The starting design is an antibody Fv modelled against a PASTA domain-containing protein from Streptomyces.

Target sequence: MRKGPILTLATVIALLALSQHAGKQTAELPDLHGMTLRRAQLTAREAGFRQLAGEDALGRHRVPLAGTHWTVCSQQPPPARHGITTLVTVRVVKTNERCPNPLTVGR

Starting design: VH: QVQLVQSGAEVKKPGASVKVSCKAFGYTFNDYPMHWVRQAPGQGLEWVGWIYMSDGFTNYAQKFQGRVTMTRDTSISTAYMELSRLRSDDTAVYYCAREVNFEPRDFAMDYWGQGTMVTVSS VL: DIQMTQSPSSVSASVGDRVTIACRASQSIGNDLNWYQQRPGKAPQLLIYAANNLHSGVPSRFSGSGSGTDFTLTINSLQPEDFATYYCQQHIDLPYTFGGGTKLEIK

This is the structural model for those sequences.
Amino acid sequence: MRKGPILTLATVIALLALSQHAGKQTAELPDLHGMTLRRAQLTAREAGFRQLAGEDALGRHRVPLAGTHWTVCSQQPPPARHGITTLVTVRVVKTNERCPNPLTVGR
Amino acid sequence: QVQLVQSGAEVKKPGASVKVSCKAFGYTFNDYPMHWVRQAPGQGLEWVGWIYMSDGFTNYAQKFQGRVTMTRDTSISTAYMELSRLRSDDTAVYYCAREVNFEPRDFAMDYWGQGTMVTVSS
Amino acid sequence: DIQMTQSPSSVSASVGDRVTIACRASQSIGNDLNWYQQRPGKAPQLLIYAANNLHSGVPSRFSGSGSGTDFTLTINSLQPEDFATYYCQQHIDLPYTFGGGTKLEIK
């Protein structure tokens, strides 16, 4: 029996798996609750997520400029494995402000 | 020119309070947070806290919580730091420093006052 | 709290020398690191922000590098006015913390 220069089944499977992974990279999104906005941005970036946006948790439409001055109350999506192109949104208050009522905001 | 001018040196006994002022010139006072940083003689720098000038919101380092109060008077562009229940290890030069935000994530203390020496001794 | 460790604690060098000062953070701080210069009897002055950006008016002989936990300040062609103590400072987490300082003495 003679083997020609033919791709093995294992090689074909590996090529297909690589093609699929190239289109759908995922990473573990950590729990960002209680971090400064700056730490949350760094943590999400180091985990592989491309974008993190902060918004005012108190609905006052403040722009969270100095990220160390803001604390994360909640995140979307929750801690779990997600696609790395997922926009991570955090709801923030100024550090030492109280986060909104726990019944209306995830922890 | 941006300038921060602080009140003069203070000598206090243990248990007293001190209130240091920092008058700002040459910029829109309400647009920049103010930090307070201290330096014991021959030692390094230690962050005390910050205050927002626009709304008076403050944040203090845990070790000063309950003893420090930061305030401001926007009508005279002046920030204040009051430290109570003074002890000998509060002897230091106290600086005010303006925070600048070059971008949402790039900020530093770009202008500092000349410092106020507070000496706490029996 | 993030501990900032500077080394050496002091250095003695001649005019024209190249001097390197190290700063290490106890946790990743991304590039949220500032350098300050304090001349004897004077207030600190901002030298570098965001690890490697020279503040306005700072001579180009100063440079900063690093990210994460390890950072350096380099002075190329040391001048007499560079006699000072140098502090690194992180601003990603509260409380803000400074390195212990590096005293640069000119021979």

Binder residues are marked HC (heavy chain) or LC (light chain) and numbered sequentially along each chain; unmarked residues are the target's. The LC loops lie against the helix carrying Arg38, Arg39, Leu42 and Glu46. HC CDR2 covers His69 and the stretch from Lys94 to Glu97, and the two CDR3 loops meet around Ala66 to His69. All structures and binding changes here come from computer prediction, with no laboratory measurement.

## Variant 1: LC Ile92Tyr

Problem: LC Ile92, in CDR3, rests against Arg38, Arg39 and Leu42 and makes a backbone hydrogen bond to Thr36. How does tyrosine compare?

Solution: Predicted affinity is far lower than for the start, our first reference. The variant has no reliable pose, so its contacts are unknown. The ring may be too bulky to fit against the helix.

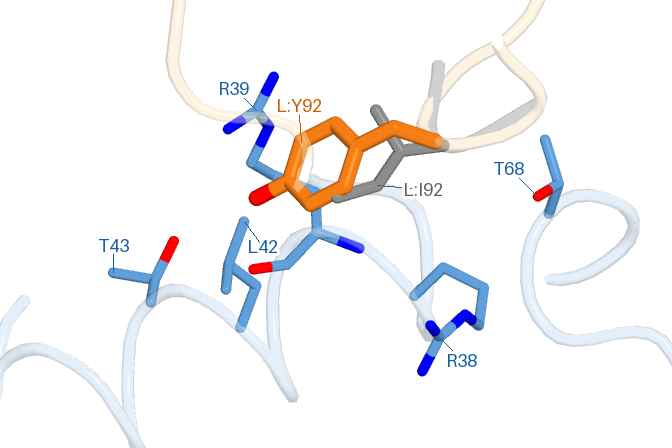
LC Ile92Tyr laid onto the reference pose, with the old side chain gray, the new one orange, and target residues including Arg38, Arg39 and Leu42 blue. Each close-up shows one of several predicted models, with close polar atoms joined by dashes; the description keeps to bonds found in a majority of the models.

## Variant 2: HC Thr58His

Problem: HC Thr58, in CDR2, only grazes Asn96. What does histidine do here?

Solution: The mutation is predicted to be harmless, without benefit, and the reference stays. Histidine also just brushes Asn96, suggesting that this side chain contributes little.

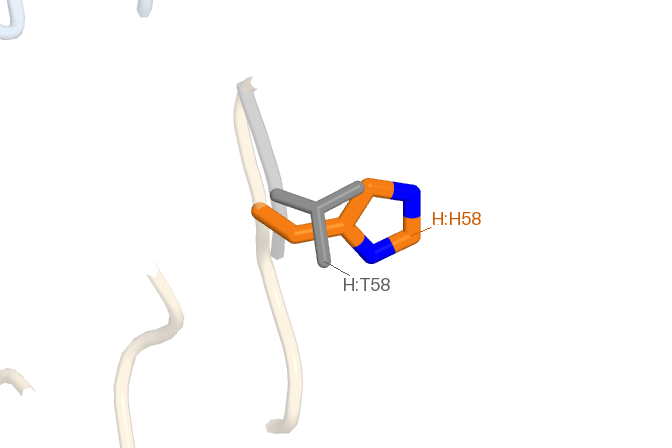
Close-up of HC Thr58His.

## Variant 3: HC Tyr52Asp

Problem: HC Tyr52, in CDR2, hydrogen-bonds to His69 and lies against both His69 and Lys94. What happens with a small, acidic aspartate?

Solution: The calculation strongly favors it, and it becomes the reference. Aspartate hardly reaches Lys94. His69 trades its hydrogen bond with HC Glu99 for one with HC Asn59, while LC Asp93 gains contacts with Thr36 and Arg39. Negative charge near the lysine may help, as may room for the interface to resettle.

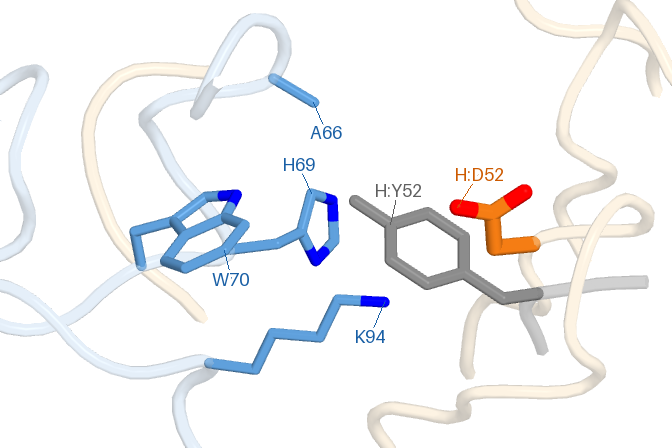
HC Tyr52Asp with Ala66, His69, Trp70 and Lys94.

## Variant 4: LC His91Asn

Problem: LC His91, in CDR3, makes a backbone hydrogen bond to Thr68. Does switching to asparagine matter?

Solution: Predicted affinity is higher, and the mutation is carried forward. The backbone bond remains, HC Asp52 now forms a salt bridge with Lys94, and HC Trp50 replaces HC Asn59 in bonding to His69. The benefit seems indirect, perhaps from a better fit of neighboring loops.

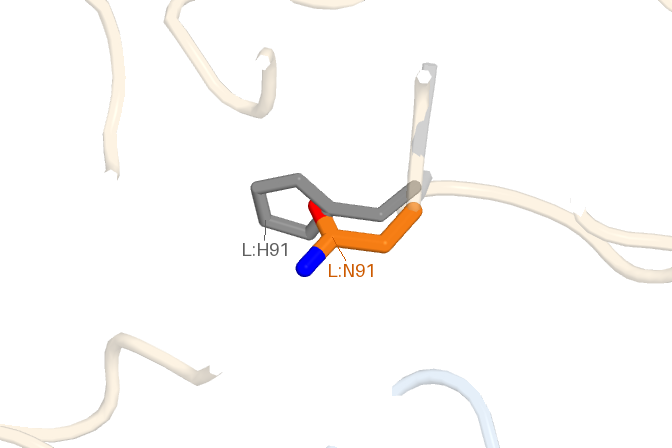
Close-up of LC His91Asn.

## Variant 5: HC Pro104Asp

Problem: HC Pro104, in CDR3, has no consistent contact with the target. How does aspartate fare?

Solution: It is computed to be highly unfavorable. Aspartate only skims Arg38, HC Phe107 leaves Arg38 and Thr68, and LC Asn91 loses its bond to Thr68. In this reference, proline's rigidity may help position the loop.

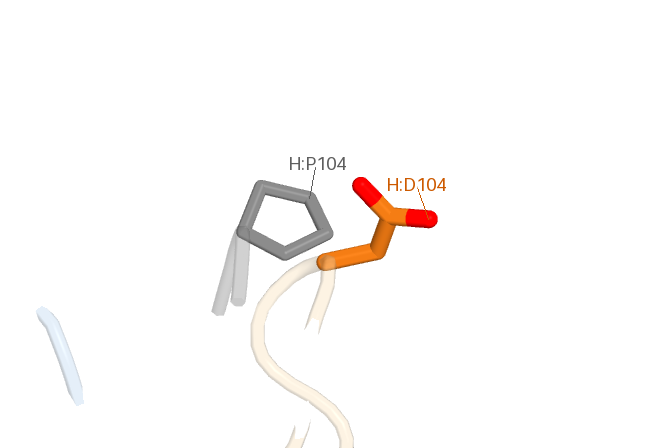
Close-up of HC Pro104Asp.

## Variant 6: HC Asp55Thr

Problem: HC Asp55, in CDR2, forms a salt bridge with Lys94. What if it becomes a neutral threonine?

Solution: Predicted affinity falls steeply. Threonine scarcely contacts Lys94, and nearby HC Phe57 slips off Thr95 and Asn96. The charge pair probably anchors this loop.

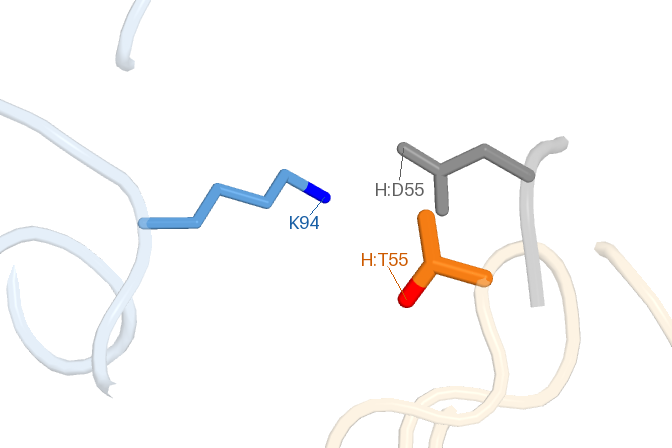
HC Asp55Thr beside Lys94.

## Variant 7: LC Asp93Glu

Problem: LC Asp93, in CDR3, hydrogen-bonds to Thr36 and nestles against Arg39 in a salt bridge. What does the longer glutamate change?

Solution: The calculation disfavors it. Glutamate keeps the salt bridge but loses the Thr36 bond and the close packing with Arg39, so length appears to matter as well as charge.

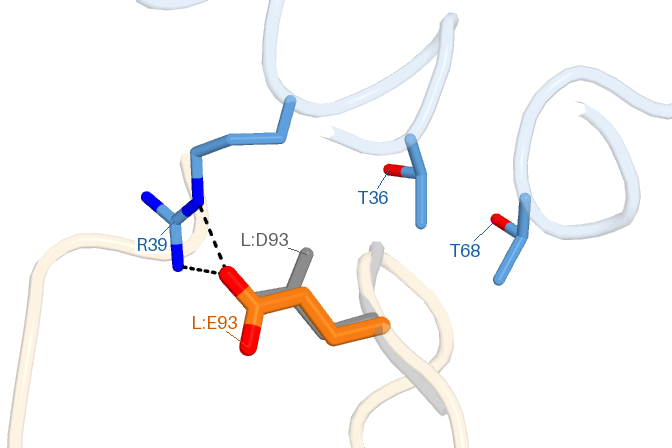
LC Asp93Glu with Thr36, Arg39 and Thr68.

## Variant 8: HC Asn59His

Problem: HC Asn59, in CDR2, lightly touches Thr95 and Asn96. How does the larger histidine do?

Solution: It is predicted to be very harmful. Histidine packs against Thr95 and hydrogen-bonds to it, but HC Trp50 loses its bond to His69, and HC Phe107 comes away from Arg38 and Thr68. The local gain may cost a better fit elsewhere.

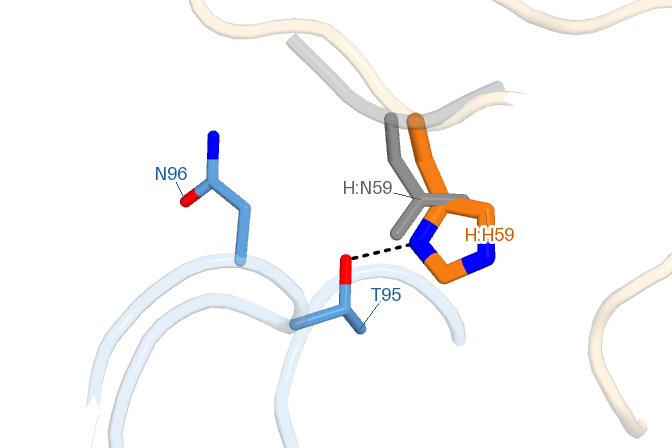
HC Asn59His beside Thr95 and Asn96.

## Variant 9: LC Tyr96Ser

Problem: LC Tyr96, in CDR3, leans on Thr68 and hydrogen-bonds to His69. What follows from serine, a hydroxyl without the ring?

Solution: Predicted affinity is lower. Serine makes no lasting target contact, probably because it is too short to reach either residue.

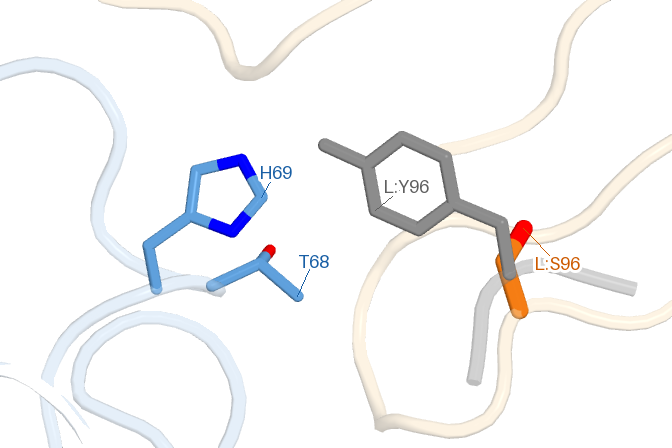
LC Tyr96Ser with Thr68 and His69.

## Variant 10: LC Tyr96Asn

Problem: What if asparagine, somewhat longer than serine, replaces LC Tyr96 at its contact with Thr68 and His69?

Solution: This variant is strongly disfavored by the calculation. Asparagine also loses both contacts, again suggesting that the ring's reach matters. The contacts do not explain why it fares worse than serine.

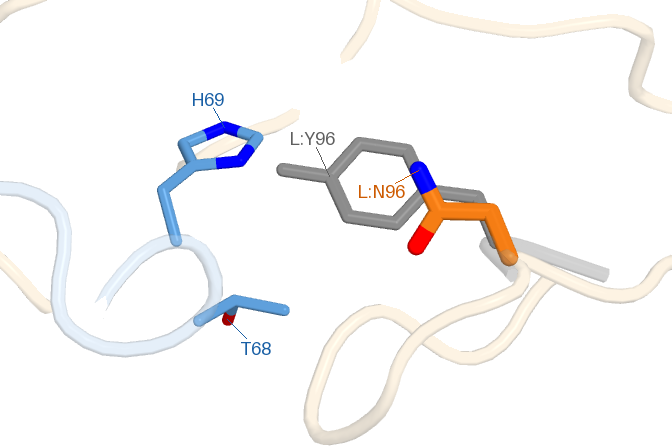
LC Tyr96Asn with Thr68 and His69.

## Variant 11: LC Asp93Ser

Problem: LC Asp93 holds Thr36 and Arg39. How does a short, uncharged serine compare?

Solution: The mutation is computed to be very unfavorable, and no dependable pose emerges. Since glutamate costs less, the negative charge facing Arg39 is probably important.

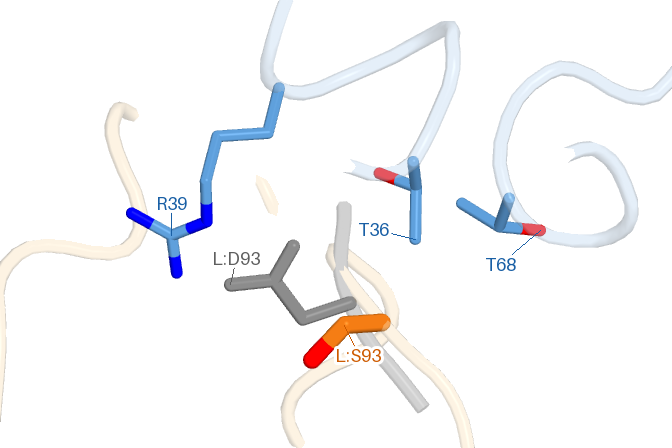
LC Asp93Ser with Thr36, Arg39 and Thr68.

## Variant 12: HC Phe57Thr

Problem: HC Phe57, in CDR2, lies across Lys94, Thr95, Asn96 and Glu97. What is the effect of threonine?

Solution: It is predicted to be harmful. Threonine packs only against Asn96, and HC Trp50 loses its bond to His69. A broad ring likely covers this stretch better than a small branched side chain.

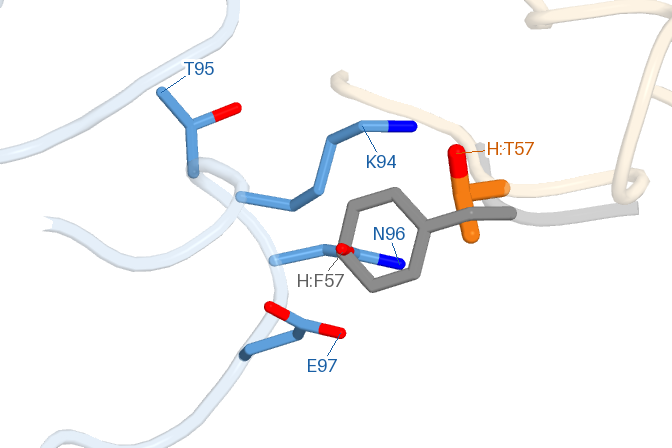
HC Phe57Thr with Lys94, Thr95, Asn96 and Glu97.

## Variant 13: LC Ser28Arg

Problem: LC Ser28, in CDR1, hydrogen-bonds to Glu46 and makes a backbone bond to Arg39. What happens with arginine?

Solution: The mutation is predicted to be helpful and joins the reference. Arginine keeps the backbone bond, packs against Glu46 and forms a salt bridge with it. Its length and positive charge plausibly suit this acidic spot on the helix. HC Asn59 also gains a bond to the Thr95 backbone.

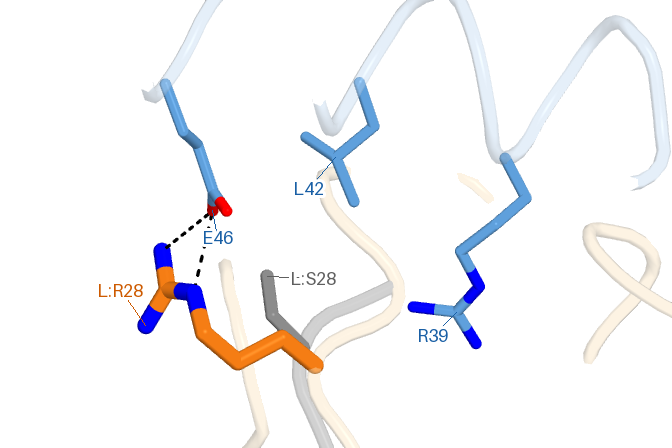
LC Ser28Arg with Arg39, Leu42 and Glu46.

## Variant 14: HC Pro104Asp

Problem: HC Pro104 still has no regular target partner. How does aspartate fare now that the reference carries LC Arg28?

Solution: Predicted affinity is about unchanged, and proline stays. Aspartate again skims Arg38, but this time HC Phe107 and LC Asn91 lose no contacts. The earlier penalty therefore seems to depend on the surrounding design.

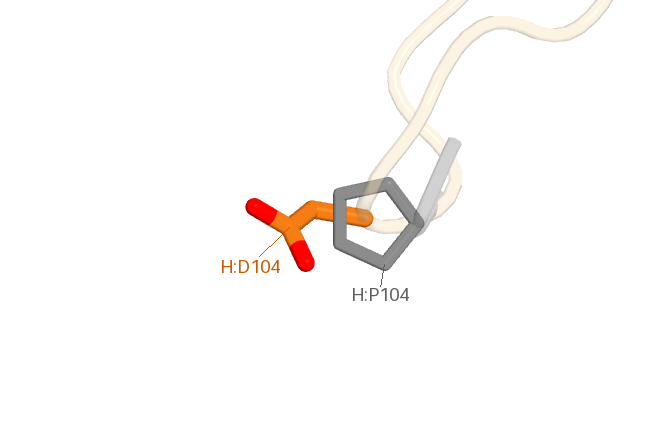
Close-up of HC Pro104Asp.

## Variant 15: HC Met53Asp

Problem: HC Met53, in CDR2, makes no persistent target contact. What does another aspartate in this loop do?

Solution: The calculation is indifferent, and the reference stands. Aspartate forms a salt bridge with Lys94, while hydrogen bonds elsewhere are both gained and lost. With HC Asp52 and HC Asp55 already present, the lysine may have little more to offer.

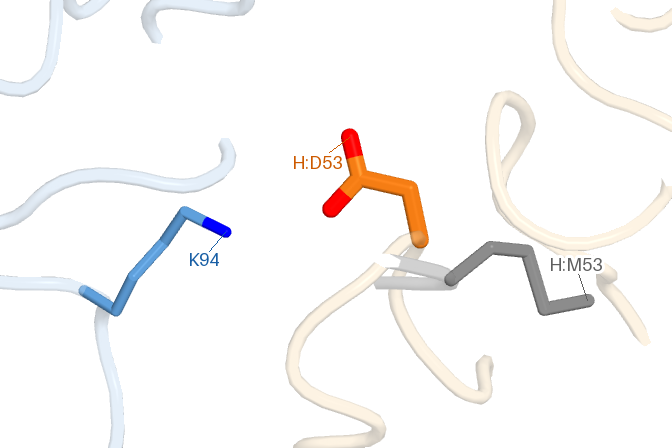
HC Met53Asp beside Lys94.

## Variant 16: LC Ile92Leu

Problem: LC Ile92 sits against Arg38, Arg39 and Leu42, now with backbone bonds to Thr36 and Thr68. How does its isomer leucine compare?

Solution: Predicted affinity is much lower. Leucine keeps the same partners, but HC Phe107 leaves Arg38 and Thr68, and LC Arg28 loses its backbone bond to Arg39. The different branching may shift how the binder sits.

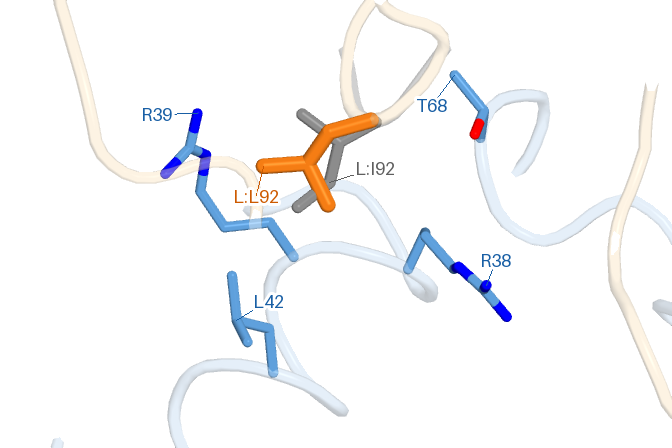
LC Ile92Leu with Arg38, Arg39, Leu42 and Thr68.

## What the target wants

The best design carries HC Tyr52Asp and LC Ser28Arg/His91Asn. Its predicted affinity is far higher than the start's, and its interface is modelled with confidence.

Final design: VH: QVQLVQSGAEVKKPGASVKVSCKAFGYTFNDYPMHWVRQAPGQGLEWVGWIDMSDGFTNYAQKFQGRVTMTRDTSISTAYMELSRLRSDDTAVYYCAREVNFEPRDFAMDYWGQGTMVTVSS VL: DIQMTQSPSSVSASVGDRVTIACRASQRIGNDLNWYQQRPGKAPQLLIYAANNLHSGVPSRFSGSGSGTDFTLTINSLQPEDFATYYCQQNIDLPYTFGGGTKLEIK

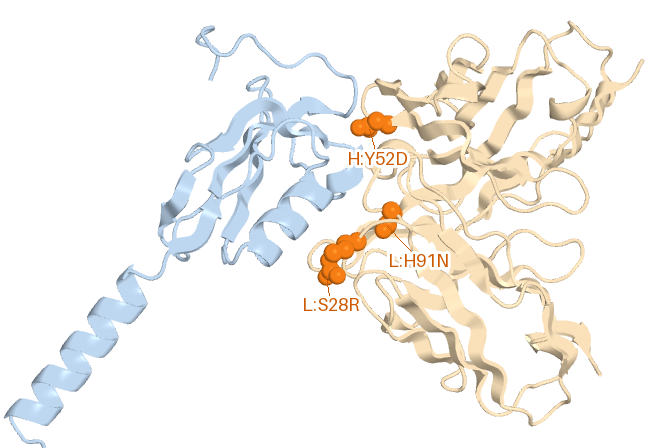
The final complex, with the target pale blue, the binder pale orange and side chains that differ from the start as orange spheres.

The predictions favor well-placed complementary charges: aspartates at HC 52 and HC 55 for Lys94, aspartate at LC 93 for Arg39 and Thr36, and arginine at LC 28 for Glu46. They also favor particular shapes: isoleucine at LC 92 against the helix, tyrosine at LC 96 reaching Thr68 and His69, and phenylalanine at HC 57 over the stretch from Lys94 to Glu97. Asparagine is preferred to histidine at both LC 91 and HC 59.

The calculations argue against shrinking those two aromatic residues, neutralizing HC Asp55 or LC Asp93, or making even conservative swaps at LC 92 and LC 93. Proline is the safer choice at HC 104. A new contact alone does not ensure higher predicted affinity, especially when HC Phe107 loses its place against Arg38 and Thr68.